Designing a nanobody against ATP synthase subunit s

The target is mitochondrial ATP synthase subunit s from Entelegynae, possibly a single domain of it.

Target sequence: MLQYLNKCFISKTISSKRTFYQWLNTVFNKVDEQRIKDVGPDRAAAEWLLRCGASVKWKNKDKWVSDYNMLHMEFLPKNVIEEIDASDSCIMNVGFPYLKGLKHLKIIKLHKCSYIEDTCLSMLLAVKDSLQHLEIVSCGNVTDKGILSLARLTNLKLLYLYDLPEVTDREHCLLVLQNNLPKCKLSFPVIPEA

Starting nanobody: EVKLVESGGGLVQPGGSLRLSCAASGSISSLVIMGWYRQTPGKQRDLVADIRRDGTTNYGDSVKGRFTISRDNTKNTVYLQMNSLKPEDTAVYYCYGMTKYVDEYWGQGTQVTVSS

Folding the sequences together gives this model.
């Protein structure tokens, strides 16, 4: 059995160490189309999410599933993913095609996700029909472009954005999002100055 | 089902202060946002302030610096401290809650009147 990370490493150091971690992270995120066919989209996505340090919650269940090694003991064929907590996880764009078949996914939290960037946000369109609540907090590689791509998620009802240092024109992002998502409770507070 | 009960409204002179309270009961484990909206006759409800379970706050522009929202997680109660009140703050103030599944709940409202 593969050894899995409880928490993704964030590299802000030497570029050679960053290259190694990026390669390792790509391996953990790689989409396995045969596995999706074998176990269905919800089980395959759960395996991806848990091995990358995220957690999932099944529809109509109160328990969070966080331990990859316990997934086979707790998964039932009718289980479908309703919530993803990807906080501190190492999910990245390479793995986002796993979302394609998740028809019941309502909530995604992306807090302190160092590998999340603009293309990840645009790929959330794959769950447009079910996604209602999205949080993006302290994701250092997200820019205005990624935030603006969220305007296409027309079923979104709750959007929380905070501590996004590479978003430079917050007011423009808010205007576009408010115009395209008029029924969404949008929050993007500024960080208070001293 | 979530029930929101407000208290603390009333009449106050310009420059004065009031503290509103809102207690939540029922199926409160899923509440991610609590806060306050206000409504004057003939207008829509405007956000006054909200606070997330983690303590992050958001304020309407007209109340920034004068109002402070806080939350007591042990009592499931949110407070709105309103300082330096102006006649334009006169409104019905509604407690508001939203669950992580985006269900919205409203209190009955409490009147705040700022008048000399």
């Amino acid at each position: 059995m593969l050894q899995y990370l409880n928490k993704c490493f964030i590299s802000k150091t030497i570029s050679s160490k960053r290259t190694f971690y990026q390669w390792l992270n790509t391996v953990f995120n790689k989409v396995d189309e045969q596995r999706i066919k074998d176990v269905g989209p919800d089980r395959a996505a759960a395996e991806w999410l848990l091995r990358c340090g995220a957690s999932v919650k099944w529809k109509n269940k109160d328990k969070w599933v966080s331990d990859y090694n316990m997934l086979h003991m707790e998964f039932l064929p009718k289980n479908v993913i309703e919530e993803i907590d990807a906080s501190d996880s190492c999910i990245m764009n390479v793995g986002f095609p796993y979302l394609k078949g998740l028809k019941h996914l309502k909530i995604i939290k992306l807090h302190k996700c160092s590998y999340i960037e603009d293309t990840c946000l645009s790929m959330l369109l794959a769950v447009k029909d079910s996604l209602q609540h999205l949080e993006i907090v302290s994701c250092g590689n997200v820019t205005d472009k990624g935030i603006l791509s969220l305007a296409r998620l027309t079923n979104l009802k709750l959007l929380y954005l905070y501590d996004l240092p590479e978003v430079t024109d917050r007011e423009h992002c808010l205007l576009v999002l408010q115009n395209n998502l008029p029924k969404c409770k949008l929050s993007f507070p500024v960080i208070p100055e001293a | 089902e979530v029930k929101l009960v407000e208290s603390g409204g009333g009449l106050v002179q310009p420059g004065g202060s009031l503290r509103l309270s809102c207690a939540a009961s029922g199926s409160i484990s899923s509440l991610v946002i609590m806060g306050w909206y206000r409504q004057t006759p003939g207008k829509q409800r405007d956000l006054v302030a909200d606070i997330r379970r983690d303590g992050t706050t958001n304020y309407g522009d007209s109340v920034k610096g004068r109002f402070t929202i806080s939350r007591d997680n042990t009592k499931n109660t949110v407070y709105l401290q309103m300082n330096s009140l102006k006649p334009e703050d006169t409104a019905v103030y509604y407690c508001y809650g939203m669950t992580k599944y985006v269900d919205e709940y409203w209190g009955q409202g409490t009147q705040v009147t700022v008048s000399s």

The site lies mostly on strands, where charged target residues such as E83, K109, E135 and K185 mix with I107, H133, L158, Y160 and Y162. Loops contribute K106, Q132, K157 and P189. Nanobody positions are numbered sequentially along the chain. Every structure and binding effect described here is predicted by computation, not measured. Each trial alters the current lead, the best design so far.

Problem: What does T56I do in the nanobody's CDR2?

Solution: It is predicted to boost binding and is carried forward. Threonine touches and hydrogen-bonds to target Y160. Isoleucine gives up the bond but spreads across target Y160, Y162 and P189. These rings probably suit a larger nonpolar partner.

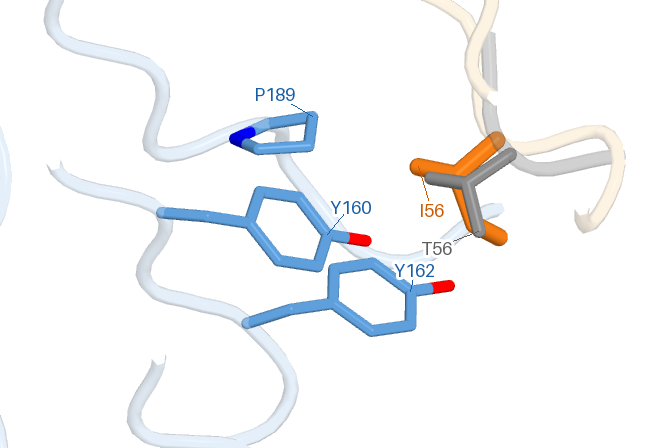
T56I beside target Y160, Y162 and P189, with the old side chain gray, the new one orange and target residues blue. Dashes in these pictures mark polar contacts in a single prediction; the description keeps to bonds found in a majority of the models.

Problem: How do Y101E and V102F fare together in CDR3?

Solution: The pair underperforms badly in silico and is dropped. No reliable pose emerges. In the current lead, Y101 hydrogen-bonds to target E83 and touches I107, while V102 meets target Q132, K157 and L158. Glutamate might repel E83, or phenylalanine might be too bulky.

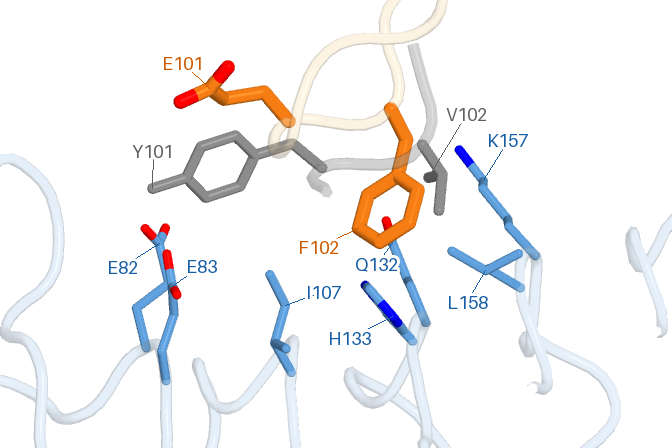
Y101E and V102F with target E83, I107, Q132, K157 and L158.

Problem: What follows from R52L in CDR2?

Solution: Binding is predicted to be far worse, so arginine stays. Leucine still touches target Y160 but cannot reproduce the salt bridge to E135. Elsewhere, binder V32 gains target H133 and binder V102 loses L158. Position 52 seems to need a polar partner for E135.

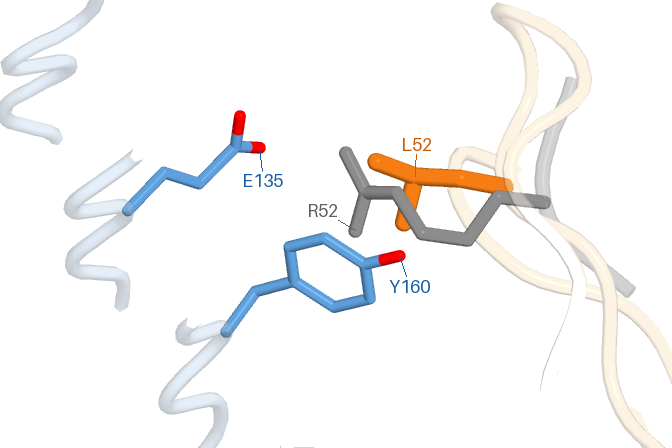
R52L with target E135 and Y160.

Problem: What is the effect of V102S in CDR3?

Solution: It is predicted to diminish binding sharply and is discarded. Of valine's target partners, Q132, K157 and L158, serine retains only K157. Binder K100 and Y101 also fit less closely against target E83. A small polar side chain probably covers too little surface to steady the loop.

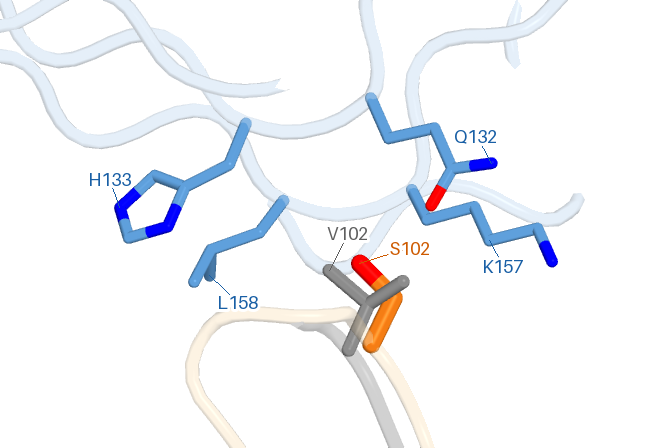
V102S with target Q132, H133, K157 and L158.

Problem: What happens with R52Y in CDR2 and V102P in CDR3?

Solution: The variant outperforms the current lead in silico and takes its place. Tyrosine loses the salt bridge to target E135 but still lies against Y160. Proline keeps valine's partners, adds target H133 and may stiffen the loop. Binder D54 gains a hydrogen bond to target Y160 as binder I56 leaves that ring, and binder Y101 trades target E83 for a backbone hydrogen bond with K106. Neither replacement can be credited alone.

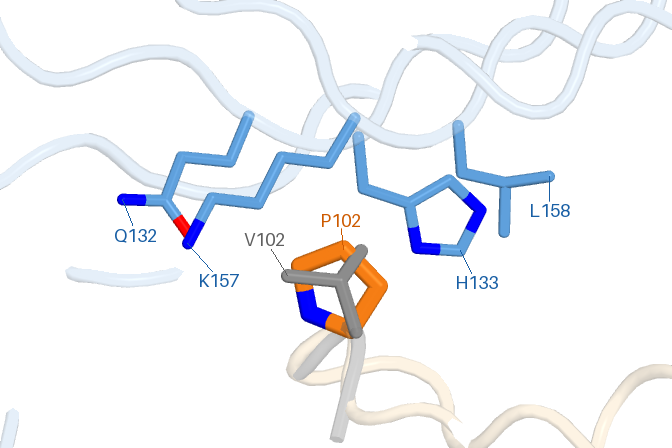
V102P with target Q132, H133, K157 and L158.

Problem: How does I56W fare in CDR2?

Solution: It is predicted to bind much worse, and isoleucine remains. Tryptophan keeps target P189 and hydrogen-bonds to S187, but leaves Y162. Binder N58 loses target P189, and binder K100 sits less snugly against E83. The large ring may displace the nanobody, costing more than the new bond returns.

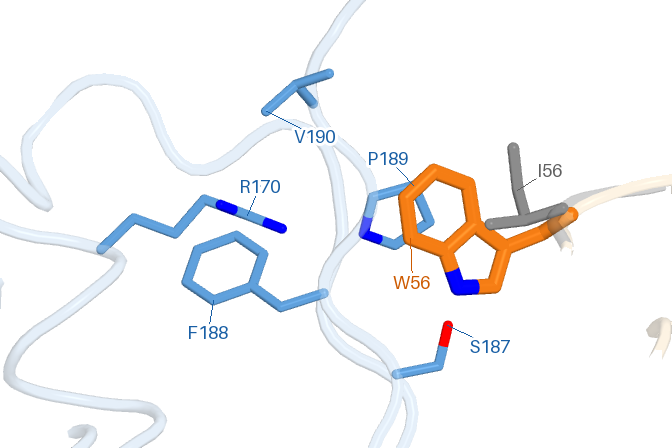
I56W near target S187, F188 and P189, with the old binder laid onto the new pose.

Problem: What comes of I33L in CDR1 with R53E in CDR2?

Solution: Together they are predicted to boost binding, and both join the current lead. Leucine touches target K185, as isoleucine does. R53 has no lasting target contact, whereas glutamate forms a salt bridge with K109, despite lying near the like-charged target E135. That bridge plausibly helps, though the trial does not isolate it. In this design, binder Y52 also hydrogen-bonds to target H133 and E135.

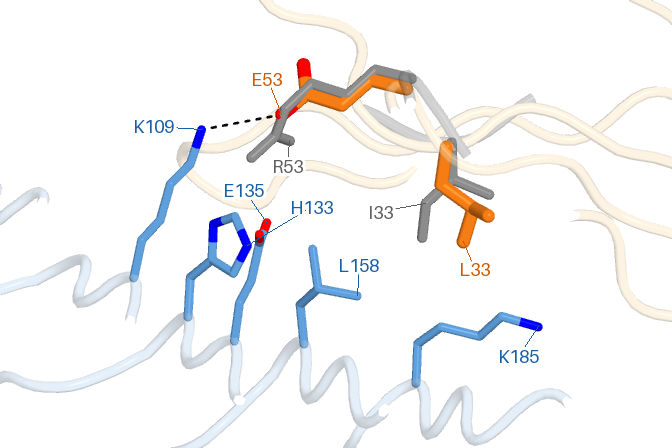
I33L and R53E with target K109, E135 and K185.

Problem: What do Y52R in CDR2 and T99L in CDR3 do?

Solution: They underperform heavily in silico and are not kept. The variant has no dependable pose. It removes the tyrosine that bonds to target H133 and E135, and enlarges a residue that only grazes target L158. Since earlier designs accommodate R52, leucine or the changed surroundings may contribute.

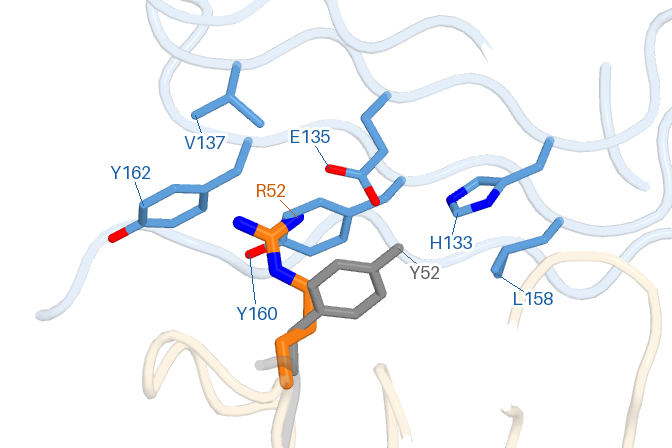
Y52R near target H133, E135 and Y160, with the variant laid onto the earlier design's pose.

Problem: What if Y52R comes with L33I in CDR1?

Solution: This variant is predicted to bind worse, so the current lead stands. Isoleucine keeps target K185. Arginine restores the salt bridge to target E135 and touches Y160, but lacks tyrosine's bond to H133. Binder E53 loses target K109, and binder D54 loses its bond to Y160. Tyrosine may position these neighbours better.

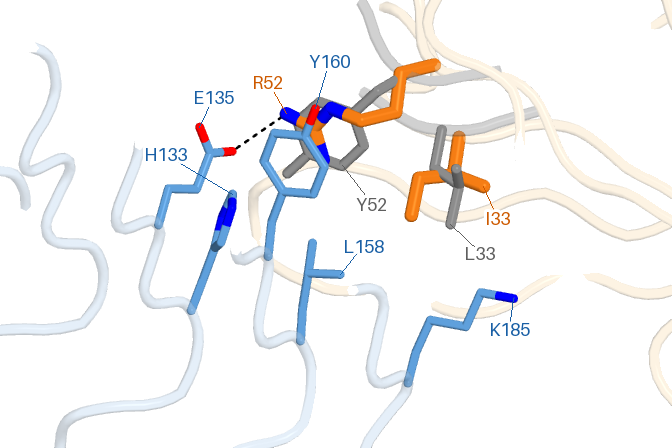
Y52R and L33I with target H133, E135, Y160 and K185.

Problem: How does CDR2 respond to Y52D and D54W?

Solution: The pair is predicted to diminish binding greatly and is set aside. No pose can be trusted. Both original binder residues touch target Y160, and D54 hydrogen-bonds to it. Aspartate at 52 might repel target E135, while tryptophan might crowd Y160.

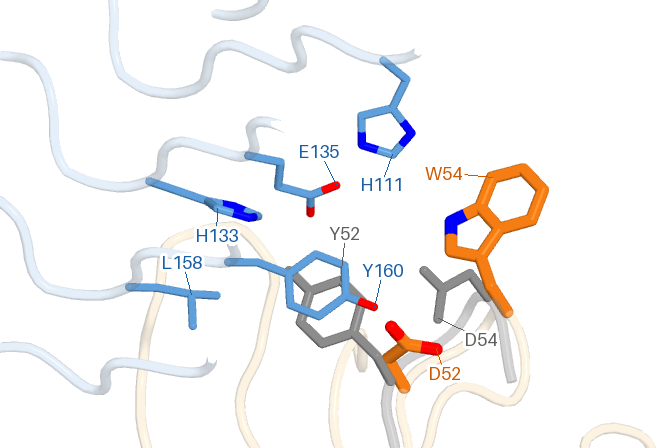
Y52D and D54W near target H133, E135 and Y160, with the variant laid onto the earlier design's pose.

Problem: What results from N58R in CDR2 and K100R in CDR3?

Solution: The variant performs about the same in silico and is not adopted. R58 keeps target P189, adds S187 and hydrogen-bonds to the L186 backbone. R100 preserves the salt bridge to target E83 and the backbone bond with H133, and is still near the positive target K57, but loses I107. Binder D50 also loses its salt bridge to target K185. Gains and losses may cancel.

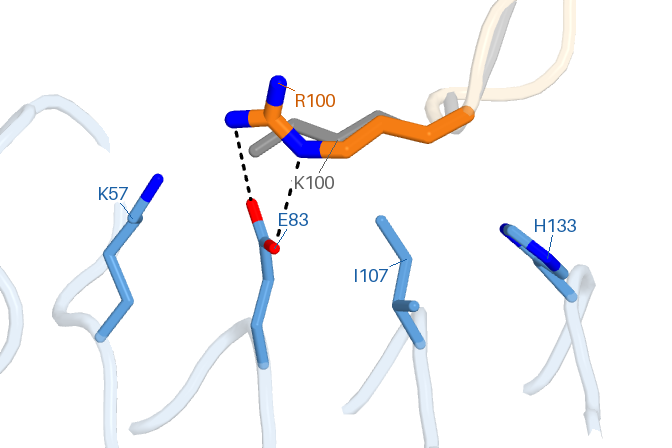
K100R with target K57, E83, I107 and H133.

Problem: How do M98D and P102Y fare in CDR3?

Solution: Predicted binding is far worse, and neither is retained. The complex has no convincing pose. In the current lead, binder M98 and P102 both rest against target L158. Aspartate would put a charge beside that nonpolar residue, and tyrosine may not fit where proline does. Either could be responsible.

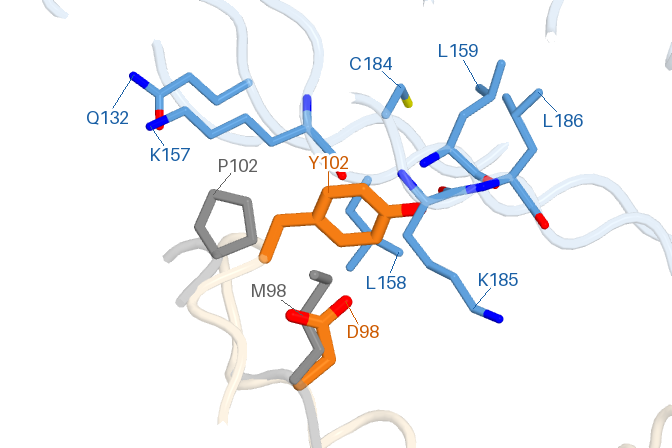
M98D and P102Y near target Q132, K157, L158 and K185, with the variant laid onto the earlier design's pose.

Problem: What is the effect of D54L in CDR2 with T99D in CDR3?

Solution: The combination underperforms by a wide margin in silico and is dropped. Leucine gives up the hydrogen bond and close contact with target Y160, merely brushing H111. D99 loses threonine's faint touch on target L158, and binder Y52 loses its bond to H133. Weakened polar contacts around CDR2 are a plausible cause, although D99 may share the blame.

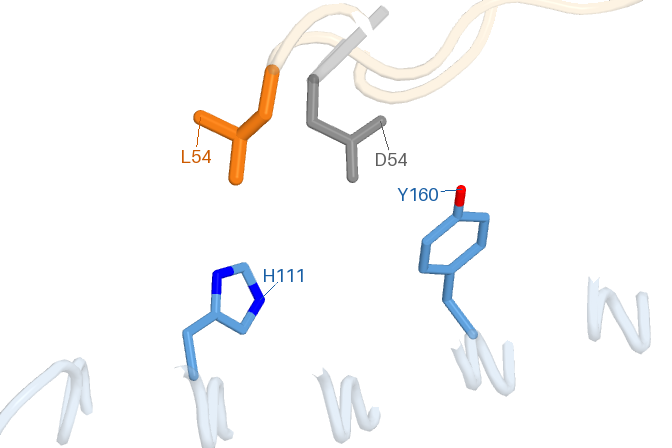
D54L with target H111 and Y160.

Problem: What do Y52N and I56N do in CDR2?

Solution: They are predicted to diminish binding steeply, so the current lead stays. N52 hydrogen-bonds to target Y160 but reaches neither H133 nor E135. N56 keeps target Y162 and loses P189. The bonds from binder E53 to target K109 and binder D54 to target Y160 also vanish. Asparagine may be too short at 52 and too polar at 56.

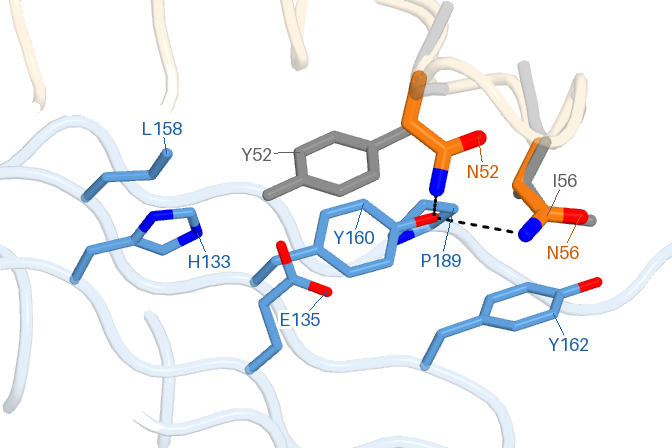
Y52N and I56N with target H133, E135, Y160, Y162 and P189.

Problem: What follows from L33N in CDR1 and Y52W in CDR2?

Solution: This design is predicted to bind far worse and is passed over. Asparagine makes only glancing contact with target K185, where leucine sits closely. Tryptophan lies against target L158, Y160 and S187, hydrogen-bonding to the last, but abandons H133 and E135. The new contacts apparently cannot offset the combined losses.

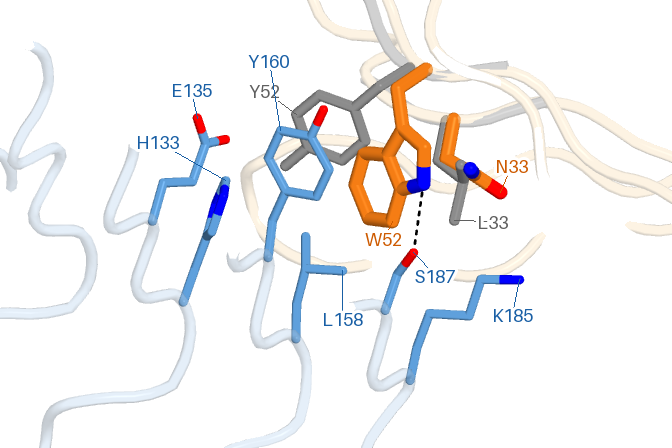
L33N and Y52W with target H133, E135, L158, Y160, K185 and S187.

Problem: How does Y52D fare alone in CDR2?

Solution: It underperforms severely in silico, and tyrosine stays. No credible pose is found. Aspartate removes the ring lying against target Y160 and probably brings negative charge near E135. This replacement alone is enough to produce an outcome like that of its pairing with D54W.

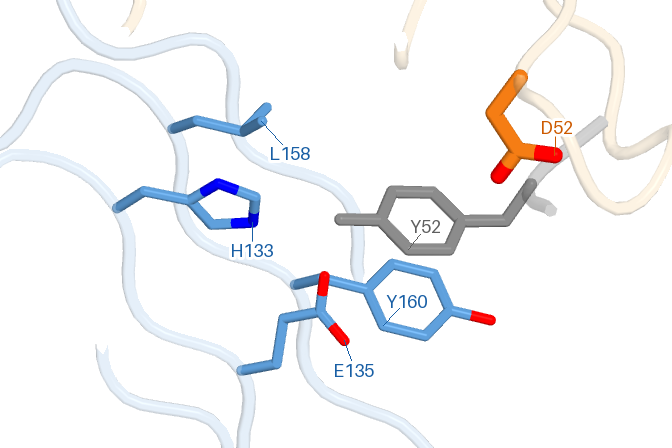
Y52D with target H133, E135, L158 and Y160.

Problem: What does Y52I do at the same position?

Solution: It is predicted to diminish binding strongly and is not kept. Isoleucine touches target Y160 but loses H133 and E135, and binder D54 comes away from Y160. As with leucine earlier, aliphatic contact with that ring appears insufficient.

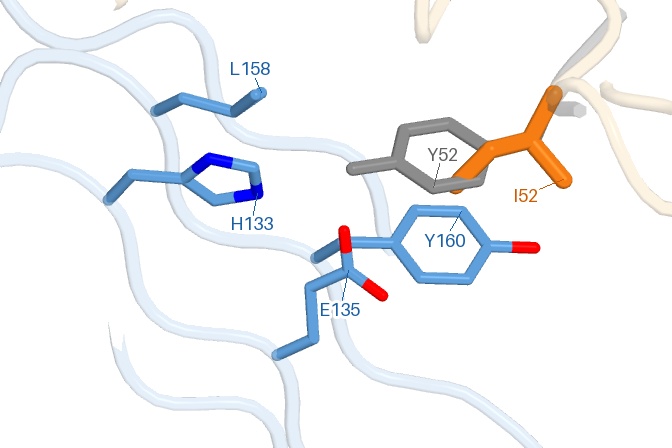
Y52I with target H133, E135, L158 and Y160.

Problem: What happens with Y52F and T57V in CDR2?

Solution: The pair is predicted to bind worse, leaving the current lead unchanged. Phenylalanine keeps contact with target E135 and Y160 but has no hydroxyl to bond to H133 and E135. Binder position 57 only skims target P189 as either residue. The missing hydroxyl is the likelier cause, and the retained ring may explain why the loss is milder than with isoleucine.

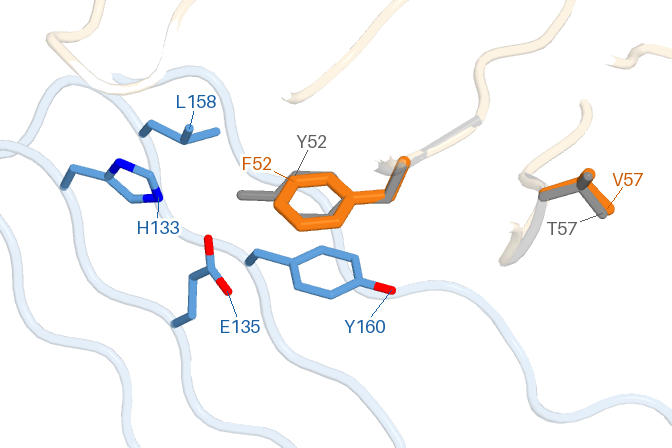
Y52F and T57V with target H133, E135, L158 and Y160.

The best design overall carries I33L, R52Y, R53E, T56I and V102P. It is predicted to bind far better than the starting nanobody, and its modelled interface is confident.

Final nanobody: EVKLVESGGGLVQPGGSLRLSCAASGSISSLVLMGWYRQTPGKQRDLVADIYEDGITNYGDSVKGRFTISRDNTKNTVYLQMNSLKPEDTAVYYCYGMTKYPDEYWGQGTQVTVSS

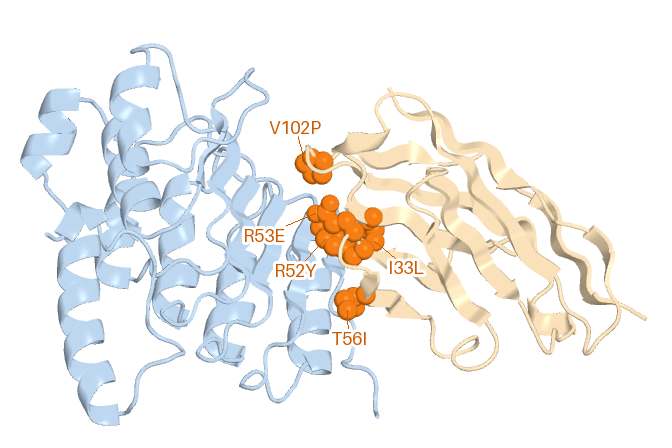
The whole final complex, with the target pale blue, the binder pale orange and side chains that differ from the start as orange spheres.

The predictions favor a CDR2 that combines polar contacts with moderate nonpolar bulk. Binder position 52 does best as tyrosine, which lies against target Y160 and hydrogen-bonds to H133 and E135. Around it, the favored design has glutamate at 53 for target K109, aspartate at 54 for Y160, and isoleucine at 56 for Y162 and P189. Support for 53 and 54 comes only from paired replacements.

In CDR3, the predictions favor a compact nonpolar residue at 102, with proline meeting target Q132, H133, K157 and L158. The design also keeps methionine at 98 against target L158 and a positive charge at 100 for E83. Binder L33, Y37, D50, Y96 and M98 surround target K185, though none is varied alone.

The predictions argue against acidic or aliphatic side chains at binder position 52, tryptophan at 56 and serine at 102. Large aromatics at 102 and asparagine at 33, 52 or 56 also look unfavorable, with less certainty because they appear only in pairs.